# Varying a minibinder against a t-SNARE coiled-coil protein

The target was a t-SNARE coiled-coil homology domain-containing protein from Methylobacterium.

Target sequence: MVGRSSDAGRTMSYESPTPDNNPVLRQVLGLRREMHEMTERQARAIDLVSRLGERMERGFDDVRRDVREVKSDLILMENRVLTAQSDILRIVRRADDGPDSDHDASRQP

Starting binder sequence: SGLTIPENVAELRESAAELRQAIRNFEKSIRELEKFLKENISPGLRAAANATIAVLELAISKAEAVIDKILPIVNQ

Co-folded model of the target and the binder:
């Protein structure tokens, strides 16, 4: 039955050859091939997860940068608002403290 | 840099909380200016107070835009 491949009909190399007609050996080699294919699929899946992790890390960094930028902008805007509020209050107080206008005449002591 | 995913999420949650607090502070300032405007009707002073309110509303809008970018990430 070795006749199909090796017309030599015998295993010249005792352990290596290719006894294509050994049904147990074929089942074992088939199983090893299936396990190898599963390992390759696992390796590809791990690579995809790693690439996704890198994209997620870049996404976090982008939003973190936006957060820092908006915090800086908000500090500047808050300072402008506080300055404007102080200026508005000074204008109102000057109007109330008008020298001899309505300061007392409006009614008070 | 070298932050893990849970550490990145926690940082962004804290940032969102800080931005929300800033929004509340700006809203308080707007209410104070609106109250002040009711007591003073000078046209120039009214224009200055309204311009200040517009800056505060812009600041709120900018903070909310960043919060909107954060929420999908941290609510996963």

All structures and binding outcomes here were computed, and none was measured.

Round 1. The starting binder, which served as the first reference, was altered by p.Ala59Gly. Ala59, in its second helix, had rested against target Met77. The predicted grip tightened, and this variant became the reference. Glycine only grazed target Leu74 and Met77, so removing the methyl group may have let the helices settle together more comfortably.

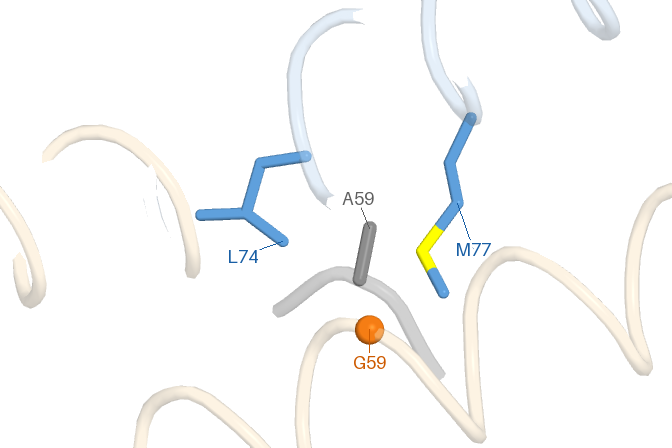
The p.Ala59Gly site with target Leu74 and Met77, showing the old residue in gray, the new one in orange and the target's residues in blue. Here and below, any dashes link polar atoms that lie close in one sampled model; some don't hold up in repeat predictions, and the text doesn't count them.

Round 2. The change p.Glu39Lys reversed a charge in the binder's loop, where glutamate had no lasting contact with the target. The modelled complex held about as tightly as the reference, and the change was not kept. Lysine found no steady partner either, which probably explained the indifference.

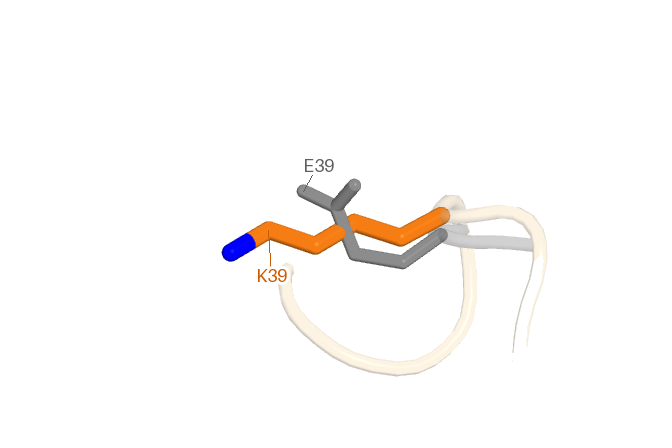
The p.Glu39Lys site, with no target residue near enough to be drawn.

Round 3. With p.Gly59Leu, a large hydrophobic side chain replaced the glycine that skimmed target Leu74 and Met77. This variant was expected to bind far more weakly than the reference and was dropped. No reliable bound arrangement emerged. Since even alanine had done worse than glycine, leucine most likely had too little room.

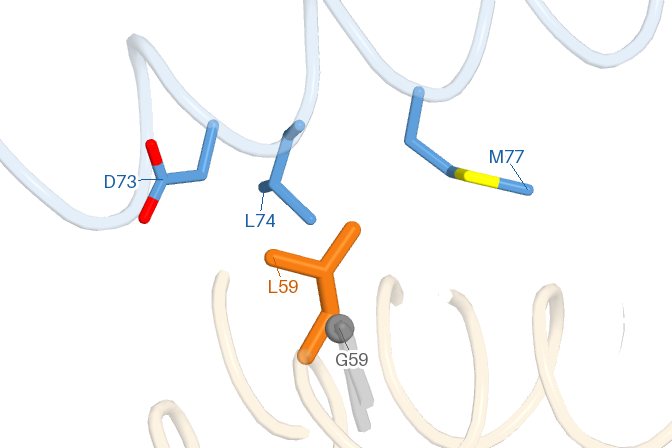
The p.Gly59Leu change beside target Asp73, Leu74 and Met77.

Round 4. In the binder's first helix, p.Phe26Thr removed a ring that lay against target Leu74 and Met77. Put simply, the binder was predicted to stick far less tightly, so Phe26 stayed. The variant could not be placed on the target with confidence. Small, polar threonine presumably could not cover the hydrophobic patch as the ring had.

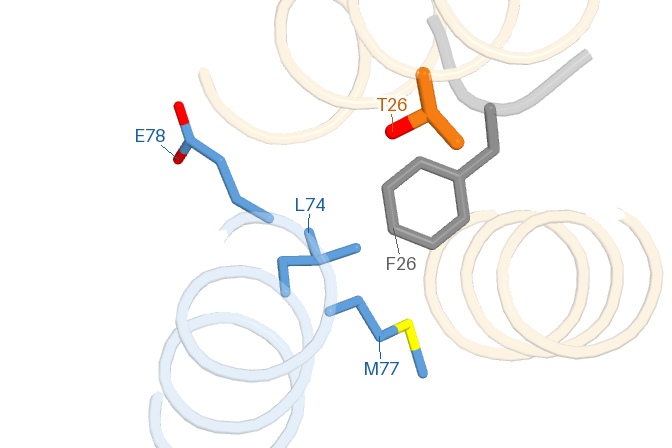
The p.Phe26Thr change with target Leu74, Met77 and Glu78.

Round 5. Next, p.Ala63Ile enlarged a second-helix residue that only brushed target Val70 and Leu74. Benchmarked against the reference, the variant ranked far lower for predicted binding and was set aside. Its position on the target was uncertain. Alanine's light contact may have marked a narrow space that a branched side chain could not enter.

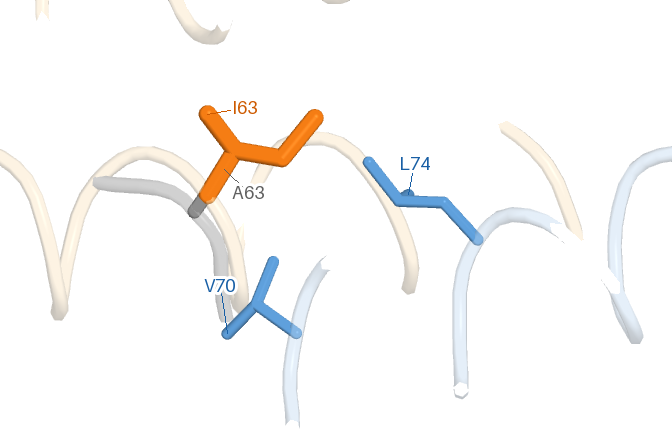
The p.Ala63Ile change facing target Val70 and Leu74.

Round 6. The binder was changed by p.Glu18Arg, at a first-helix glutamate that formed a salt bridge with target Lys71. What followed was impaired binding in the prediction, and Glu18 was retained. There was no dependable structure to inspect, but arginine would have replaced an attraction with two neighbouring positive charges, a plausible cause of the loss.

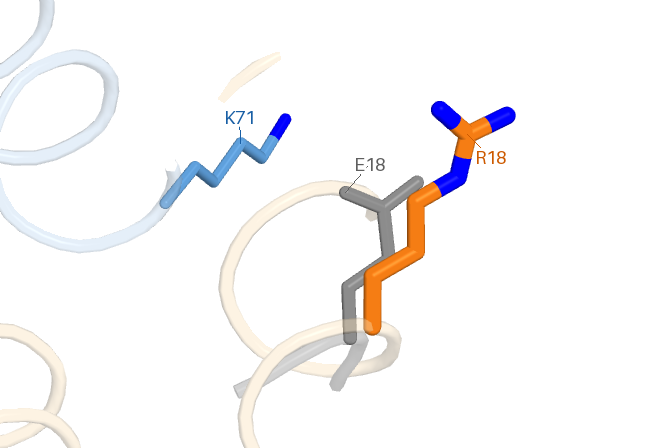
The p.Glu18Arg change next to target Lys71.

Round 7. The change p.Leu12Tyr altered a first-helix leucine nestled against target Phe60 and Val63. The computed grip loosened greatly, and the reference stood. No convincing complex was obtained. Tyrosine is longer and stiffer than leucine and ends in a polar hydroxyl, any of which could have suited this hydrophobic spot poorly.

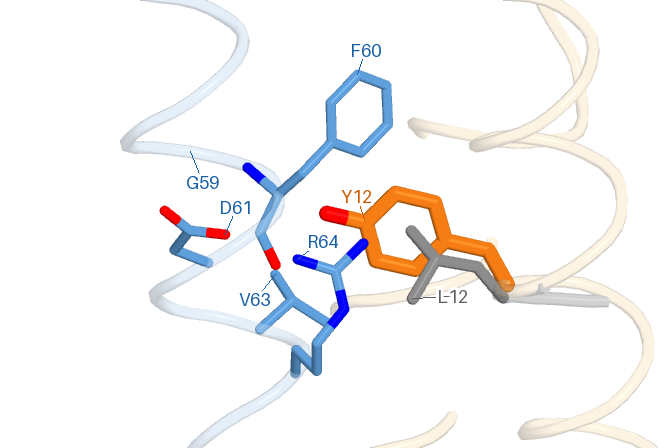
The p.Leu12Tyr variant laid onto the reference's pose, with target Gly59, Phe60, Asp61, Val63 and Arg64.

Round 8. Three changes came together in p.Ile5Trp + p.Gly59Val + p.Val66Leu. Binder Ile5 had touched target Met56, Gly59 had grazed target Leu74 and Met77, and Val66 had met target Asp66, Val67 and Val70. The complex was predicted to hold far less tightly than the reference, and the set was discarded. Its geometry remained unclear. Crowding at binder position 59 would fit the earlier rounds, but all three side chains grew, so none could be singled out.

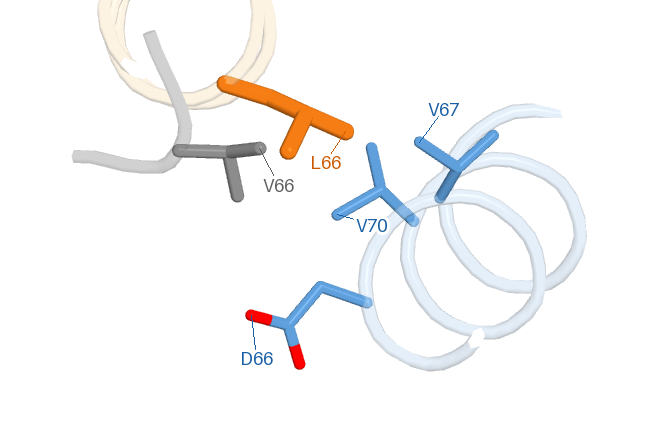
The p.Val66Leu change among target Asp66, Val67 and Val70.

Round 9. The set p.Val55Glu + p.Leu58Ile + p.Gly59Ala reworked the second helix around target Met77. Binder Val55 and Leu58 had both leaned on that methionine, with Val55 also reaching target Arg80, while Gly59 had skimmed it and target Leu74. Weaker binding than the reference's was expected, and nothing was kept. The new contacts could not be read reliably. Undoing round 1 offered one explanation, although the other changes could have contributed.

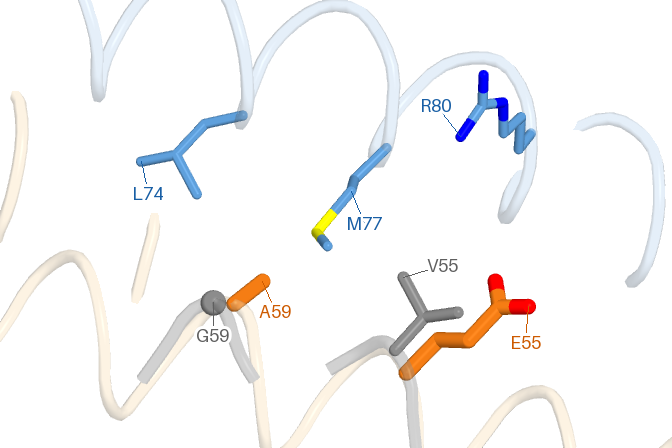
The p.Val55Glu and p.Gly59Ala changes with target Leu74, Met77 and Arg80.

Round 10. In p.Glu11Asp + p.Gly59Leu + p.Val66His, the residues replaced were a glutamate paired with target Arg64, the glycine near target Leu74 and Met77, and a valine against target Asp66, Val67 and Val70. In short, the modelled binder stuck far less tightly, leaving the reference in place. No trustworthy arrangement was found. Leucine at position 59 had been very costly alone, so this round said little about its companions.

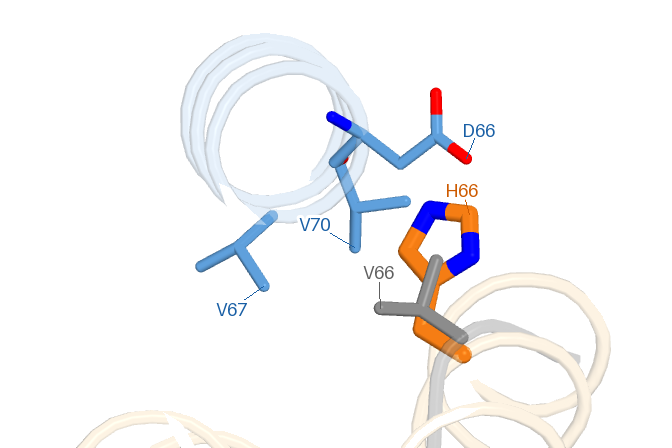
The p.Val66His site with the variant laid onto the reference's pose, beside target Asp66, Val67 and Val70.

Round 11. The change p.Glu18Asp shortened the acidic side chain paired with target Lys71. Set against the reference, the variant ranked about equally for predicted binding and was not adopted. Aspartate preserved the salt bridge and also lay against the lysine. Together with round 6, this suggested that charge mattered more here than exact length.

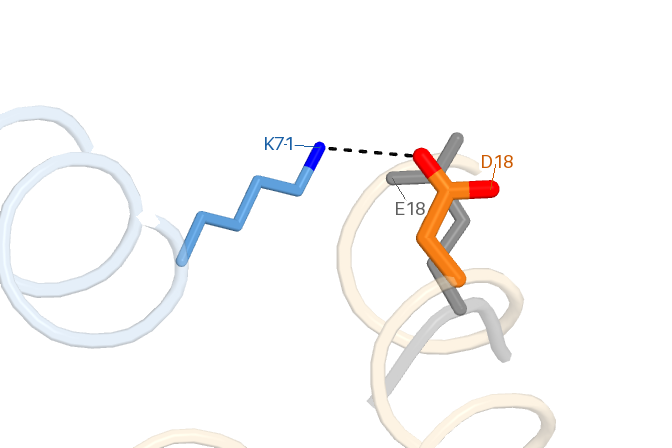
The p.Glu18Asp change next to target Lys71.

Round 12. The binder was changed by p.Leu56Ala, trimming a second-helix leucine that pressed on target Val81. A large enhancement of computed binding followed, and the variant, which also carried Gly59, became the reference. Alanine hardly reached the valine, but binder Leu19 now met target Val70, binder Phe26 reached target Val81, and binder Asn25 formed a hydrogen bond with target Glu78. The leucine may have been a wedge holding the first helix away from the target.

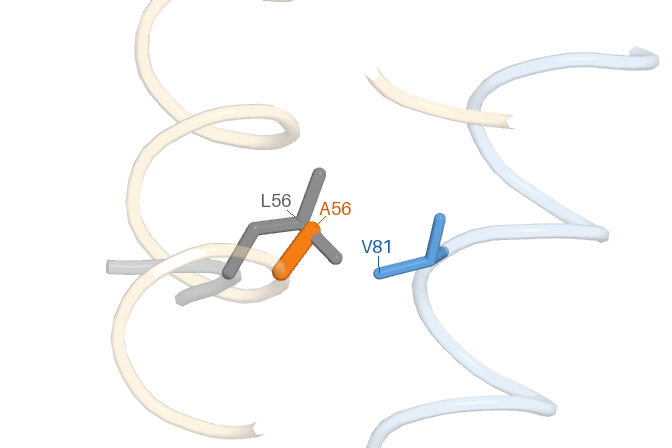
The p.Leu56Ala change facing target Val81.

Round 13. The combination p.Phe36Ala + p.Val55Gly + p.Gly59Ala altered both helices. Binder Phe36 had covered target Ile88 and Leu89, Val55 had met target Met77 and Val81, and Gly59 had brushed target Leu74 and Met77. The predicted grip stayed much as it was, and the reference was retained. Ala36 still touched target Ile88, while Ala59 rested on target Met77 and Gly55 scarcely reached it. Binder Leu19 and Leu33 gained contacts, but hydrogen bonds to target Glu78 and Gln85 disappeared, as did a contact with target Ile91. Gains and losses may have cancelled.

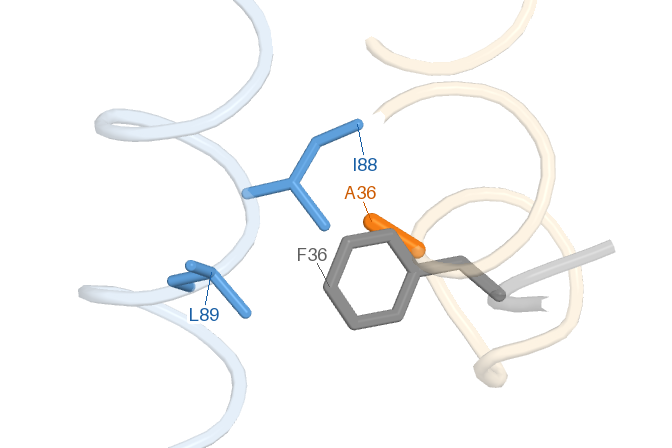
The p.Phe36Ala change beside target Ile88 and Leu89.

Round 14. Next came p.Asn8Tyr + p.Glu32Tyr + p.Thr52Phe. Binder Asn8 had touched target Phe60 and hydrogen-bonded to target Arg64, Glu32 had hydrogen-bonded to target Gln85, and Thr52 had sat against target Val81 and Ala84. The computed complex was much weaker than the reference, so all three changes were dropped. The binder could not be confidently positioned. The rings may have crowded the interface or cost hydrogen bonds, but their effects could not be separated.

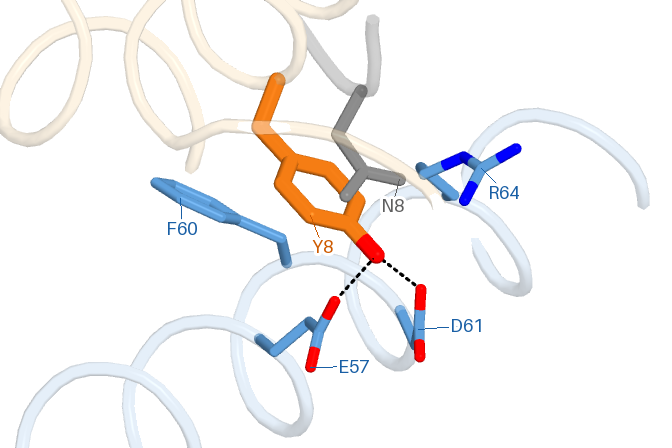
The p.Asn8Tyr change with target Glu57, Phe60, Asp61 and Arg64.

Round 15. The change p.Leu19His replaced a first-helix leucine in contact with target Val70. This variant was expected to bind far more weakly than the reference, and Leu19 remained. The prediction gave no clear bound structure. Burying histidine's polar ring against a valine, whose side chain offers no hydrogen bond, was probably unfavorable.

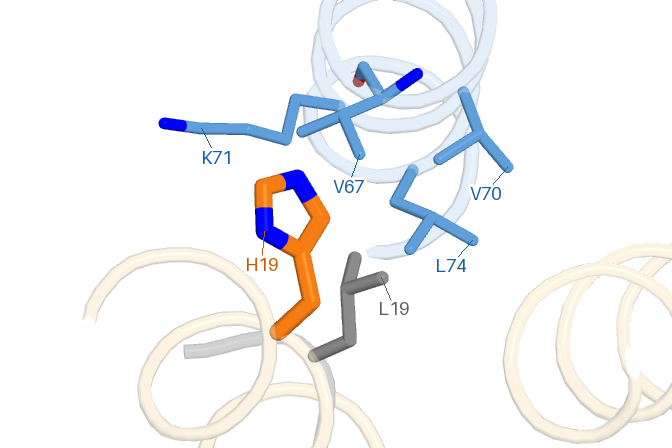
The p.Leu19His variant laid onto the reference's pose, with target Val67, Val70, Lys71 and Leu74.

Round 16. The set p.Glu18Asp + p.Lys62Leu + p.Ile73Met involved two salt bridges, from binder Glu18 to target Lys71 and from binder Lys62 to target Asp73. Lys62 had also lain along target Met77, and Ile73 against target Phe60 and Val63. Put simply, the binder was predicted to stick far less tightly, and the set was rejected. The binder shifted on the target, rearranging contacts along its first helix. Asp18 barely reached target Lys71 and Leu62 had no steady partner, although Met73 kept isoleucine's neighbours. Since Asp18 alone had been tolerated, losing Lys62 was a plausible but unproven cause.

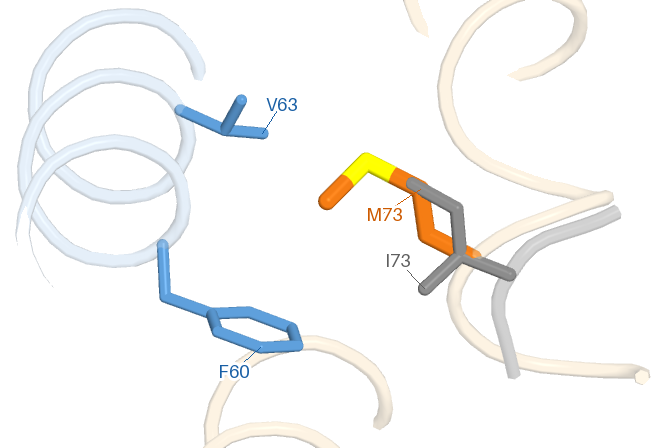
The p.Ile73Met site with the old binder laid onto the new pose, beside target Phe60 and Val63.

Round 17. On its own, p.Val55Glu put a charge where valine had touched target Met77 and Val81. Benchmarked against the reference, the variant ranked about level for predicted binding and was not carried forward. Glutamate lay against target Arg80 and Val81 and formed a salt bridge with the arginine. That pairing may have made up for the lost methionine contact.

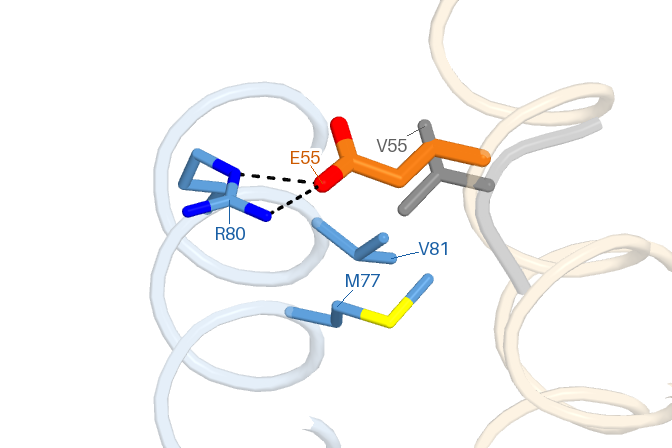
The p.Val55Glu change among target Met77, Arg80 and Val81.

Round 18. The first helix was changed by p.Ile5Val + p.Ala22Phe + p.Phe36Val. Binder Ile5 had met target Met56 and Phe60, Ala22 had just grazed target Leu74, and Phe36 had covered target Ile88 and Leu89. What followed was enhanced predicted binding, and this variant became the reference. Val5 kept the same partners, Phe22 spread across target Leu74, Ile75 and Glu78, and Val36 made only glancing contacts. Binder Glu11 and Leu33 settled against target Arg64 and Ile88 respectively, though binder Glu39 came near the like charge of target Asp96. The new ring offered an appealing explanation, but no variant tested it alone.

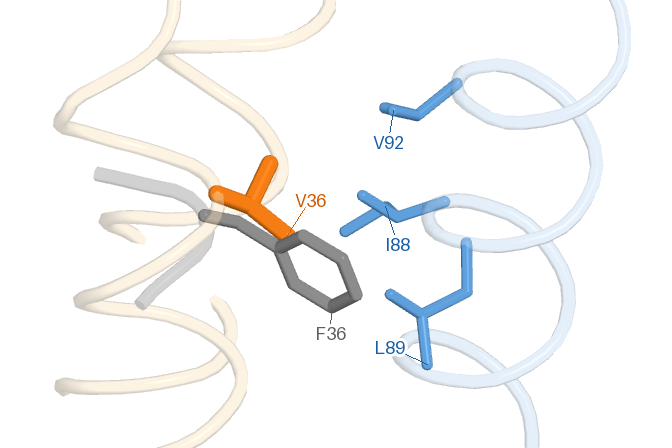
The p.Phe36Val change with target Ile88, Leu89 and Val92.

Round 19. The binder was altered by p.Val55Gly, removing the side chain that rested on target Met77 and Val81. Its modelled grip loosened, so Val55 stayed. Glycine hardly touched the methionine, and although binder Leu33 and Val36 gained contacts, Glu11, Leu19 and Asn25 lost some. Reduced packing and a more flexible helix were likely causes, which the accompanying changes or different background in round 13 may have masked.

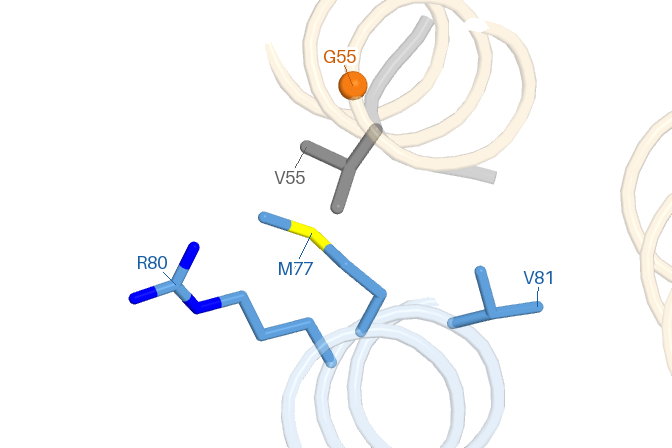
The p.Val55Gly change beside target Met77, Arg80 and Val81.

The best design overall was the reference from round 18, carrying p.Ile5Val + p.Ala22Phe + p.Phe36Val + p.Leu56Ala + p.Ala59Gly. It ranked far above the starting binder for predicted binding, and its interface was modelled with confidence.

Final binder sequence: SGLTVPENVAELRESAAELRQFIRNFEKSIRELEKVLKENISPGLRAAANATIAVAELGISKAEAVIDKILPIVNQ

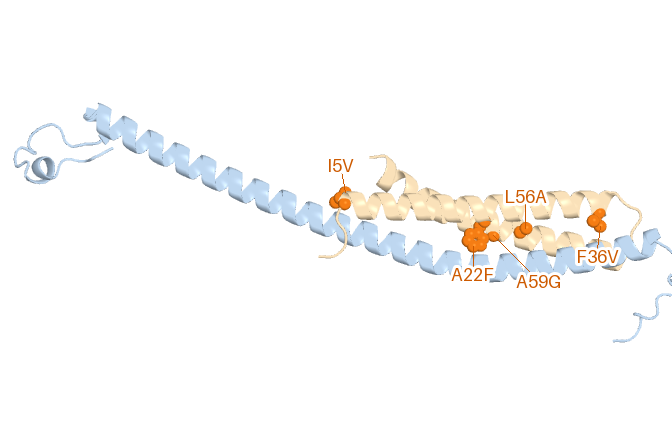
The whole final complex, with the target in pale blue, the binder in pale orange and the side chains that differ from the start as orange spheres.

The predictions favored a binder whose two helices covered the target's hydrophobic stripe from Met56 to Ile91. On the first helix, that meant nonpolar side chains of the appropriate shape: Leu12 against target Phe60 and Val63, Leu19 against target Val70, and Phe26 over target Leu74, Met77 and Val81. Binder Phe22 extended this cover, though it was tested only with other changes. The second helix did best with small residues facing target Val70 to Val81, namely Ala56, Gly59 and Ala63. Binder position 55 accepted valine or glutamate about equally.

Along the edges, the favored design paired opposite charges. Binder Glu11 and Glu18 met target Arg64 and Lys71, and binder Lys62 and Lys69 met target Asp73 and Asp66. Of these, only position 18 was varied alone, and either acid served. The predictions argued against a positive charge there, bulk at binder positions 56, 59 or 63, polar replacements at 12, 19 or 26, and glycine as a lone change at 55.